The starting design is a 63-residue helical minibinder that lays its first and third helices against a largely helical face of a phosphopantetheine binding protein from Streptomyces.

Target sequence: MSPHGSHRRDACDLLVADLVVQALAEQGLPAPDAGELVGNTELRSLDLALLGLSSLDWIALASRIEDAIGTEIPDRVLVRAESRCVAGWGEAVFAARTAHENEKTHGRKGWEE

Starting design: SDEEIDEKIDRAYKILKRQTDKDSEKGREFIKSFEEFRERRKKGGGDPDEALDRMFDFLNSLN

A model of the two together, with the target as the first chain:
Amino acid sequence: MSPHGSHRRDACDLLVADLVVQALAEQGLPAPDAGELVGNTELRSLDLALLGLSSLDWIALASRIEDAIGTEIPDRVLVRAESRCVAGWGEAVFAARTAHENEKTHGRKGWEE
Amino acid sequence: SDEEIDEKIDRAYKILKRQTDKDSEKGREFIKSFEEFRERRKKGGGDPDEALDRMFDFLNSLN
Repeated sequence: MSPHGSHRRDACDLLVADLVVQALAEQGLPAPDAGELVGNTELRSLDLALLGLSSLDWIALASRIEDAIGTEIPDRVLVRAESRCVAGWGEAVFAARTAHENEKTHGRKGWEE
Repeated sequence: SDEEIDEKIDRAYKILKRQTDKDSEKGREFIKSFEEFRERRKKGGGDPDEALDRMFDFLNSLN
């Protein structure tokens, strides 16, 4: 198991958590600490709707995340209730950033061509 | 603002159309009802929170 993968994933979770906390604060809602959202197993899997965000709020939040990472979050992540949480969106951010980085290194280039 | 809300509605509509099988009768019916909401919204009517909640509930029922 690679420690680099775990650390890079935690940074993606923290990006999401920071923006979730900001969104809750902007709505005047109680907000957990961003570190707790990442580190607490129950909180990182908690549906964003159960934190009090409406569908308008978390669509706006998704747009903020996409602006921060420079690429879109897949629709299925936004739609599926079981992935609509810090951990699920963090996984999507991690996957999107990993794919973006591979394109920069010309990932389809091979010596057999 | 109304412009910010309308942008979110437009994004929701794109998600709905991409995630719904248009060959499905239920899919076509829901898309049409959402389009009717979008027309009401242009006149300052409709409830965006309710409409979007219903859309995501519909999409989750497909998965």

All structures and binding outcomes described here are computed, not measured. On binder helix 1, K8 rests against target L56, I59 and A60, while R11 hydrogen-bonds to target S63 and forms a salt bridge with E66. Further along, binder I15, R18 and Q19 gather around target D75. On helix 3, D49, L52 and D53 meet the target around S55 and L56, F56 covers target S55, W58, I59 and V79, and L59 and N60 lie by target V79. Each candidate mutates the binder, starting from the best design so far, called the parent.

With L59F introduced, the predicted affinity for the target falls sharply. The helix 3 leucine sits against target V79, whereas the candidate cannot be placed reliably on the target. The aromatic ring may be too bulky for this site.

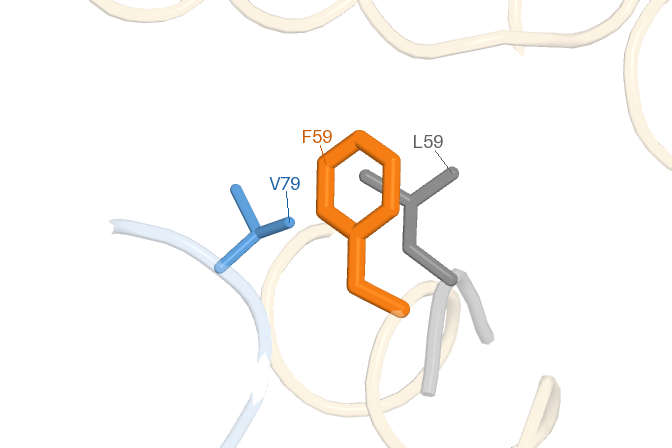
Binder mutation L59F beside target V79, with the old side chain in gray, the new one in orange and the target in blue. Throughout, dashed lines are the polar contacts of just the one model drawn; the discussion ignores those that don't recur across predictions.

The next change is R11H with I15K and Q19V, and the modelled hold becomes far looser. No dependable binding arrangement emerges. Histidine probably cannot replace arginine's salt bridge to target E66, but the surroundings of target D75 change too, so the cause is unresolved.

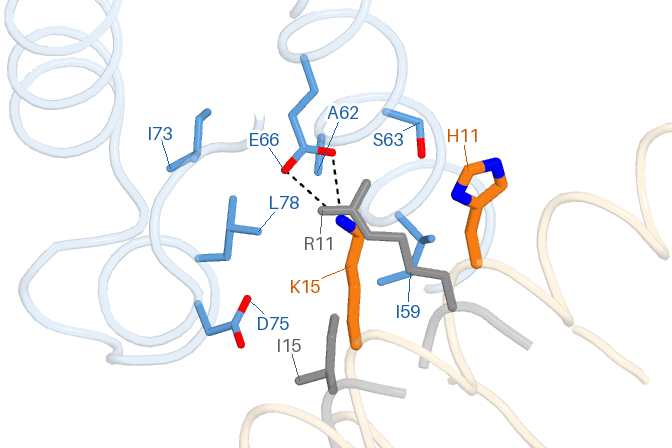
R11H and I15K, with target residues including S63, E66 and D75.

When R11Y, I15L and N60E enter the parent, predicted binding is weakened. The tyrosine lies along target I59, A62 and S63, but offers E66 a hydrogen bond in place of a salt bridge. Binder L15 leaves target D75, and binder E60 trades hydrogen bonds to the target backbone for a salt bridge with R84. The new contacts apparently do not repay the losses.

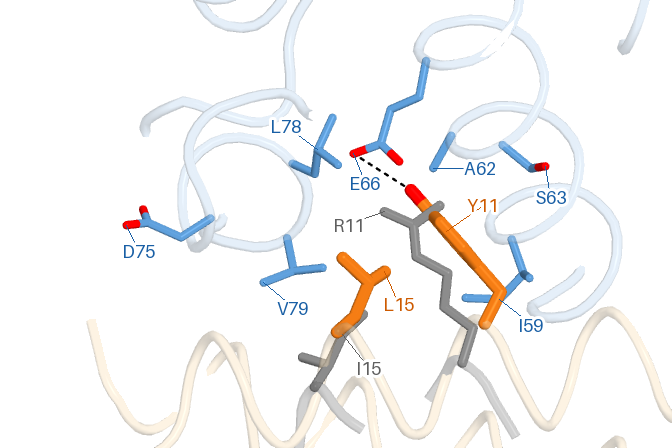
R11Y and I15L, with target residues including I59, E66 and D75.

For the D49S candidate, the computed strength of binding grows, and it becomes the parent. The helix 3 aspartate lies against target L56, while serine only grazes that residue and S54. Since no strong contact appears, the gain may come from removing a charge beside a hydrophobic side chain.

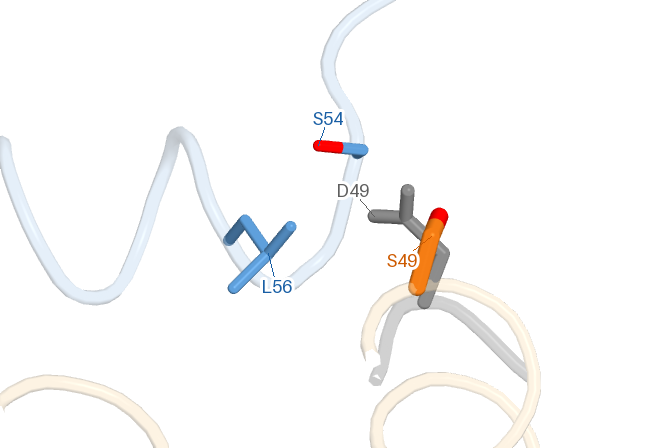
D49S beside target S54 and L56.

With E7R, K8L and N60D introduced, the expected affinity rises, and all three are carried forward. Binder L8 settles against target L56, I59 and A60, a nonpolar patch that plausibly suits leucine better than lysine. Binder D60 gives up a hydrogen bond to the backbone of target A81 and only brushes V79 and R84, while binder position 7 makes no lasting contact before or after. No single mutation can be credited.

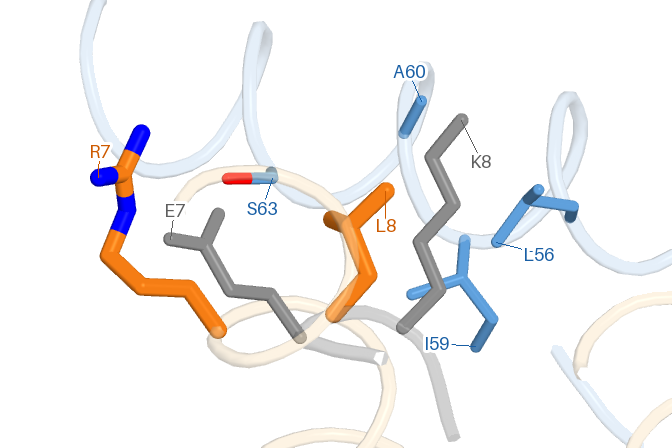
K8L and E7R, with target L56, I59, A60 and S63.

The change is now R11K with S49N, and the modelled hold is tighter, making this the new parent. Lysine keeps the salt bridge to target E66 and the contact with I59, though it loses arginine's links to E72, I73 and D75. Binder N49 hydrogen-bonds to target S54 and to the backbone of S55 and L56. A neutral amide seems well suited to the start of this target helix, although its effect is not separated from that of R11K.

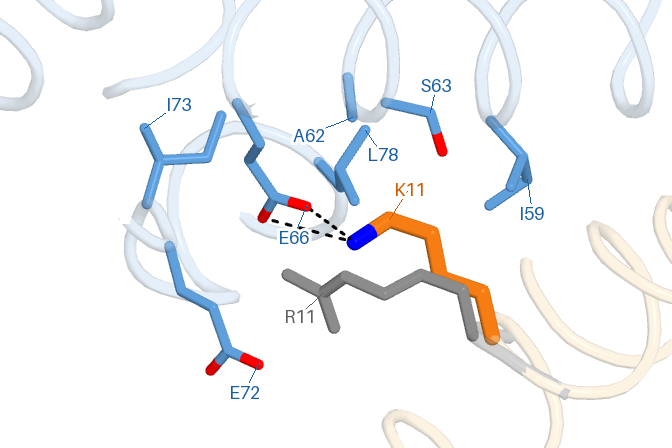
R11K, with target residues including I59, E66 and E72.

When K11I, L52V and F56Y are introduced, predicted binding is greatly weakened. The valine and tyrosine on helix 3 touch the same target residues as their predecessors, but isoleucine cannot pair with the charge of target E66. Binder N49 also loses its hydrogen bonds to the target backbone. These polar losses may account for the decline.

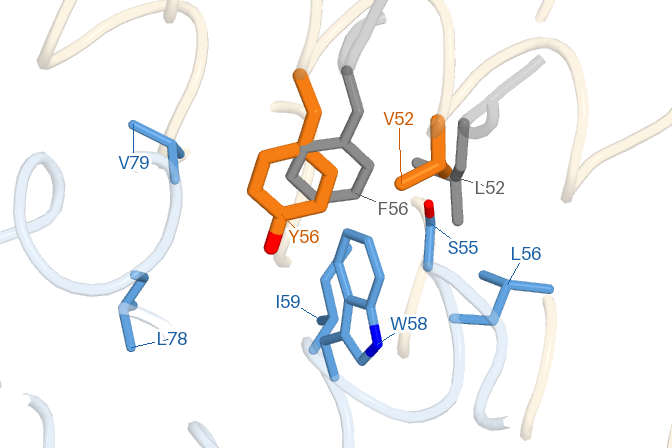
F56Y and L52V, with target residues including S55, L56 and W58.

For the candidate carrying K11A, N49S and D60E, the computed strength of binding shrinks markedly, and its position on the target is uncertain. Alanine cannot reach target E66, and serine is unlikely to reproduce asparagine's hydrogen bonds, so both contacting helices may lose an anchor at once.

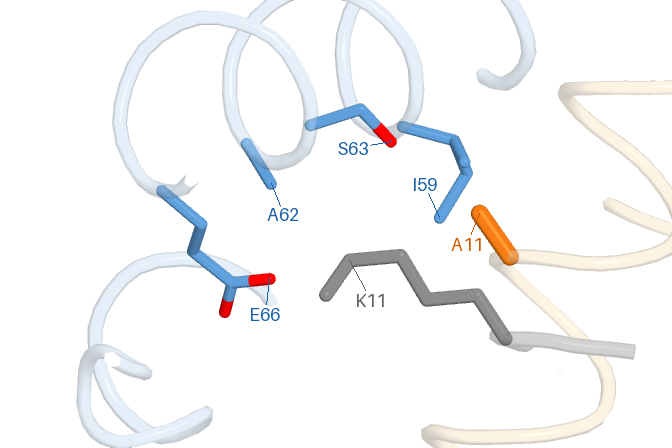
K11A, with target I59, A62, S63 and E66.

With D60E alone, the predicted affinity holds about steady, and the parent is retained. In the parent, binder D60 now forms a salt bridge with R84 in a target loop, and glutamate does the same. Either acid appears to serve, which points to K11A, N49S or both as the source of the preceding loss.

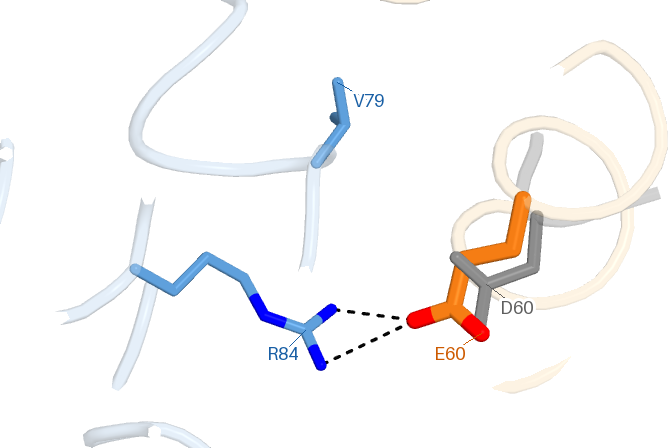
D60E beside target V79 and R84.

The mutations I15D, Q19Y and D53R together leave the expected hold far looser, with no well-defined complex. I15D would put a negative charge beside target D75, and the other mutations replace side chains that hydrogen-bond to target D75 and S55. Any of these could contribute.

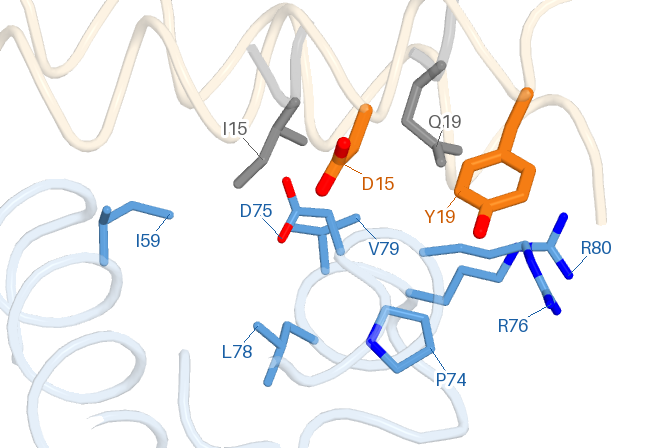
I15D and Q19Y, with target residues including D75, R76 and V79.

When K11R, L52H and D60S are made in the parent, modelled binding is severely weakened, and no trustworthy placement results. Arginine serves at binder position 11 in earlier parents. Suspicion therefore falls more on the polar histidine, which replaces a leucine lying against target S55 and L56, and on removal of the acid that pairs with target R84.

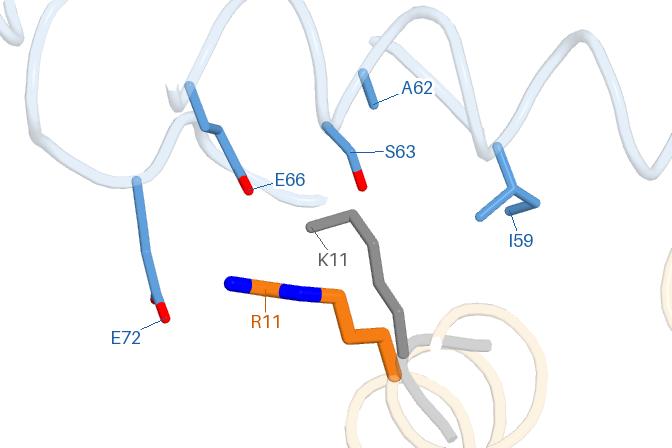
K11R, laid onto the parent's pose, with target residues including I59, E66 and E72.

For the Q19V and F56L candidate, the predicted strength of binding shrinks greatly. Valine still touches target D75 but cannot hydrogen-bond to it through its side chain. Leucine keeps contact with target S55 and W58 but no longer reaches I59 and V79, suggesting that it is too small to span the hydrophobic surface that phenylalanine covers.

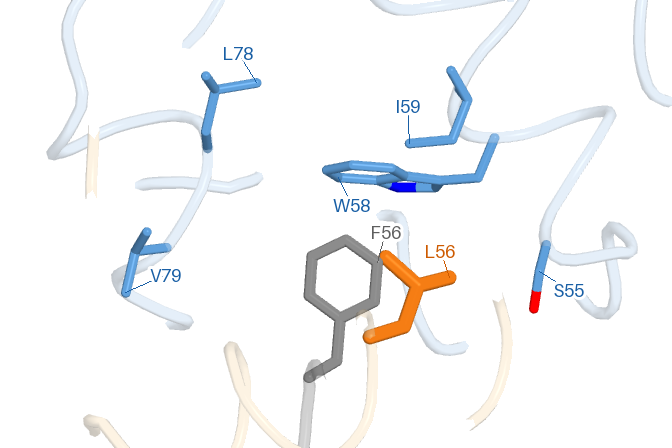
F56L, with target residues including W58, I59 and V79.

With I15H and F56W introduced, the computed affinity falls steeply. Histidine gains a hydrogen bond to target D75 and tryptophan one to target S55, yet the larger ring loses contact with target I59 and V79. That loss, shared with F56L, suggests that shape matters here, though neither mutation is tested alone.

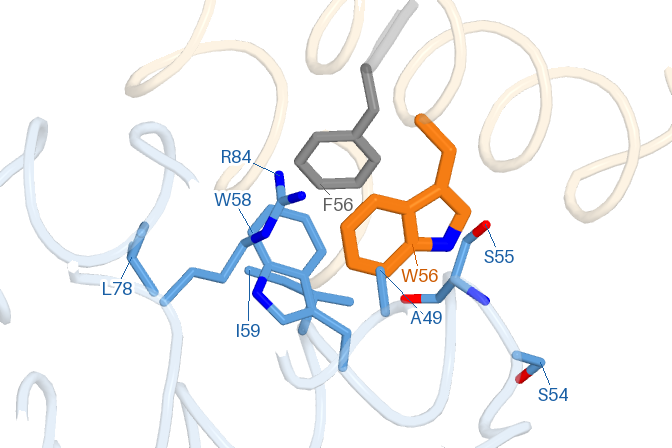
F56W, with target residues including S55, W58 and I59.

The single change R18L makes the modelled hold far looser. The helix 1 arginine forms a salt bridge with target D75, which leucine merely skims. Binder Q19 also loses its hydrogen bond to that aspartate, so the charge pair probably supports a small polar network.

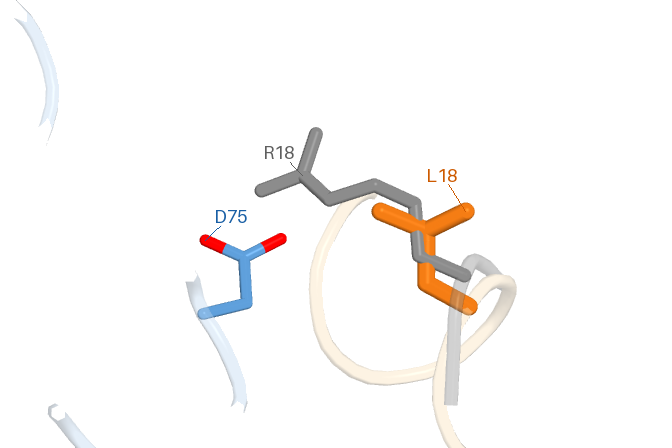
R18L beside target D75.

When I15L, Q19V and K43R are introduced, expected binding is much weakened. Binder position 43, on helix 2, has no persistent target contact with either side chain. Binder L15 and V19 both stay against target D75, but glutamine's hydrogen bond is gone, as is that from binder N49 to the backbone of target S55. Added contact with target V79 apparently does not compensate.

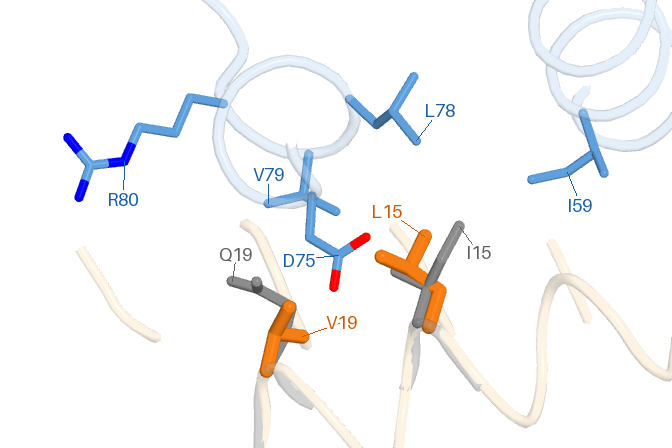
I15L and Q19V, with target residues including D75 and V79.

For the candidate combining L8Y, K11R and I15K, the computed strength of binding shrinks drastically, and the binder finds no reliable seat on the target. Tyrosine may be too large for the patch of target L56, I59 and A60 that leucine covers, and lysine puts a long, charged side chain where isoleucine rests against target D75. Arginine at binder position 11 pairs with target E66 in earlier parents and seems a less likely cause, but the three effects cannot be separated.

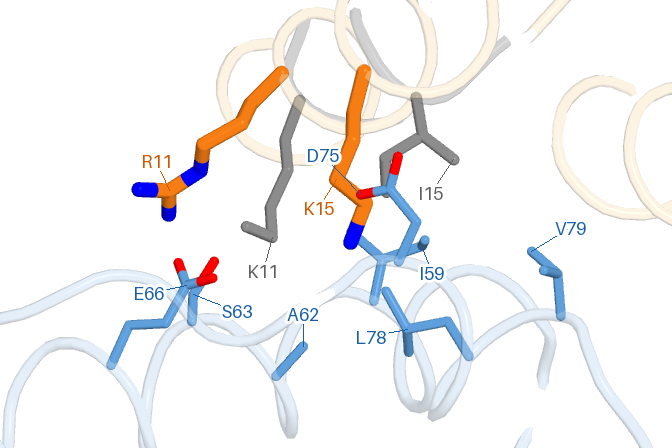
I15K and K11R, laid onto the parent's pose, with target residues including I59, E66 and D75.

With Q19L introduced, the predicted affinity falls sharply. Leucine lies against target D75 and R76 but lacks the amide that hydrogen-bonds to the aspartate. This isolated mutation supports a reading consistent with the valine and tyrosine candidates: target D75 seems to need a well-placed hydrogen-bond donor here.

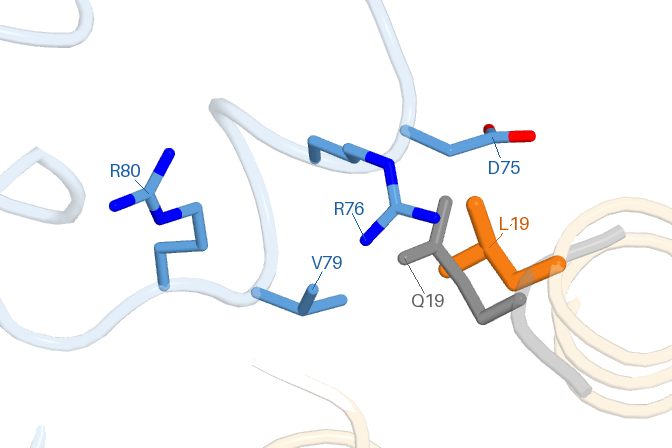
Q19L, with target D75, R76, V79 and R80.

The best design overall is the parent formed by R11K and S49N. It differs from the start by E7R, K8L, R11K, D49N and N60D, and it is predicted to bind far better, with a confidently modelled interface.

Final design: SDEEIDRLIDKAYKILKRQTDKDSEKGREFIKSFEEFRERRKKGGGDPNEALDRMFDFLDSLN

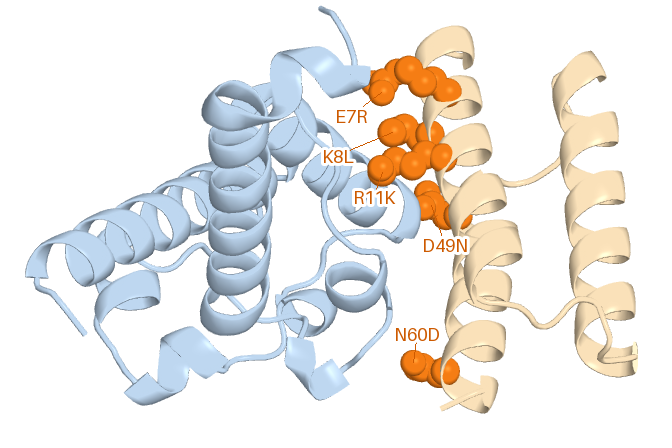
The whole final complex, with the target in pale blue, the binder in pale orange and the side chains that differ from the start as orange spheres.

Against this target, the predictions favor a closely fitted hydrophobic center ringed by polar anchors. At the center, leucines at binder positions 8 and 52 lie against the target helix around L56, and phenylalanine at binder position 56 spans target W58, I59 and V79. On helix 1, the favored pattern is a positive charge at position 11 for target E66, with isoleucine at 15, arginine at 18 and glutamine at 19 surrounding target D75. On helix 3, it is a neutral amide at position 49 for target S54 and the adjoining backbone, a hydrogen-bonding side chain at 53 for target S55, and either acid at 60 for target R84.

The predictions most clearly disfavor leucine in place of binder R18 or Q19, and phenylalanine in place of binder L59. They also weigh against removing the charge at binder position 11 or replacing binder I15, L52 or F56, although that evidence comes only from candidates carrying several mutations.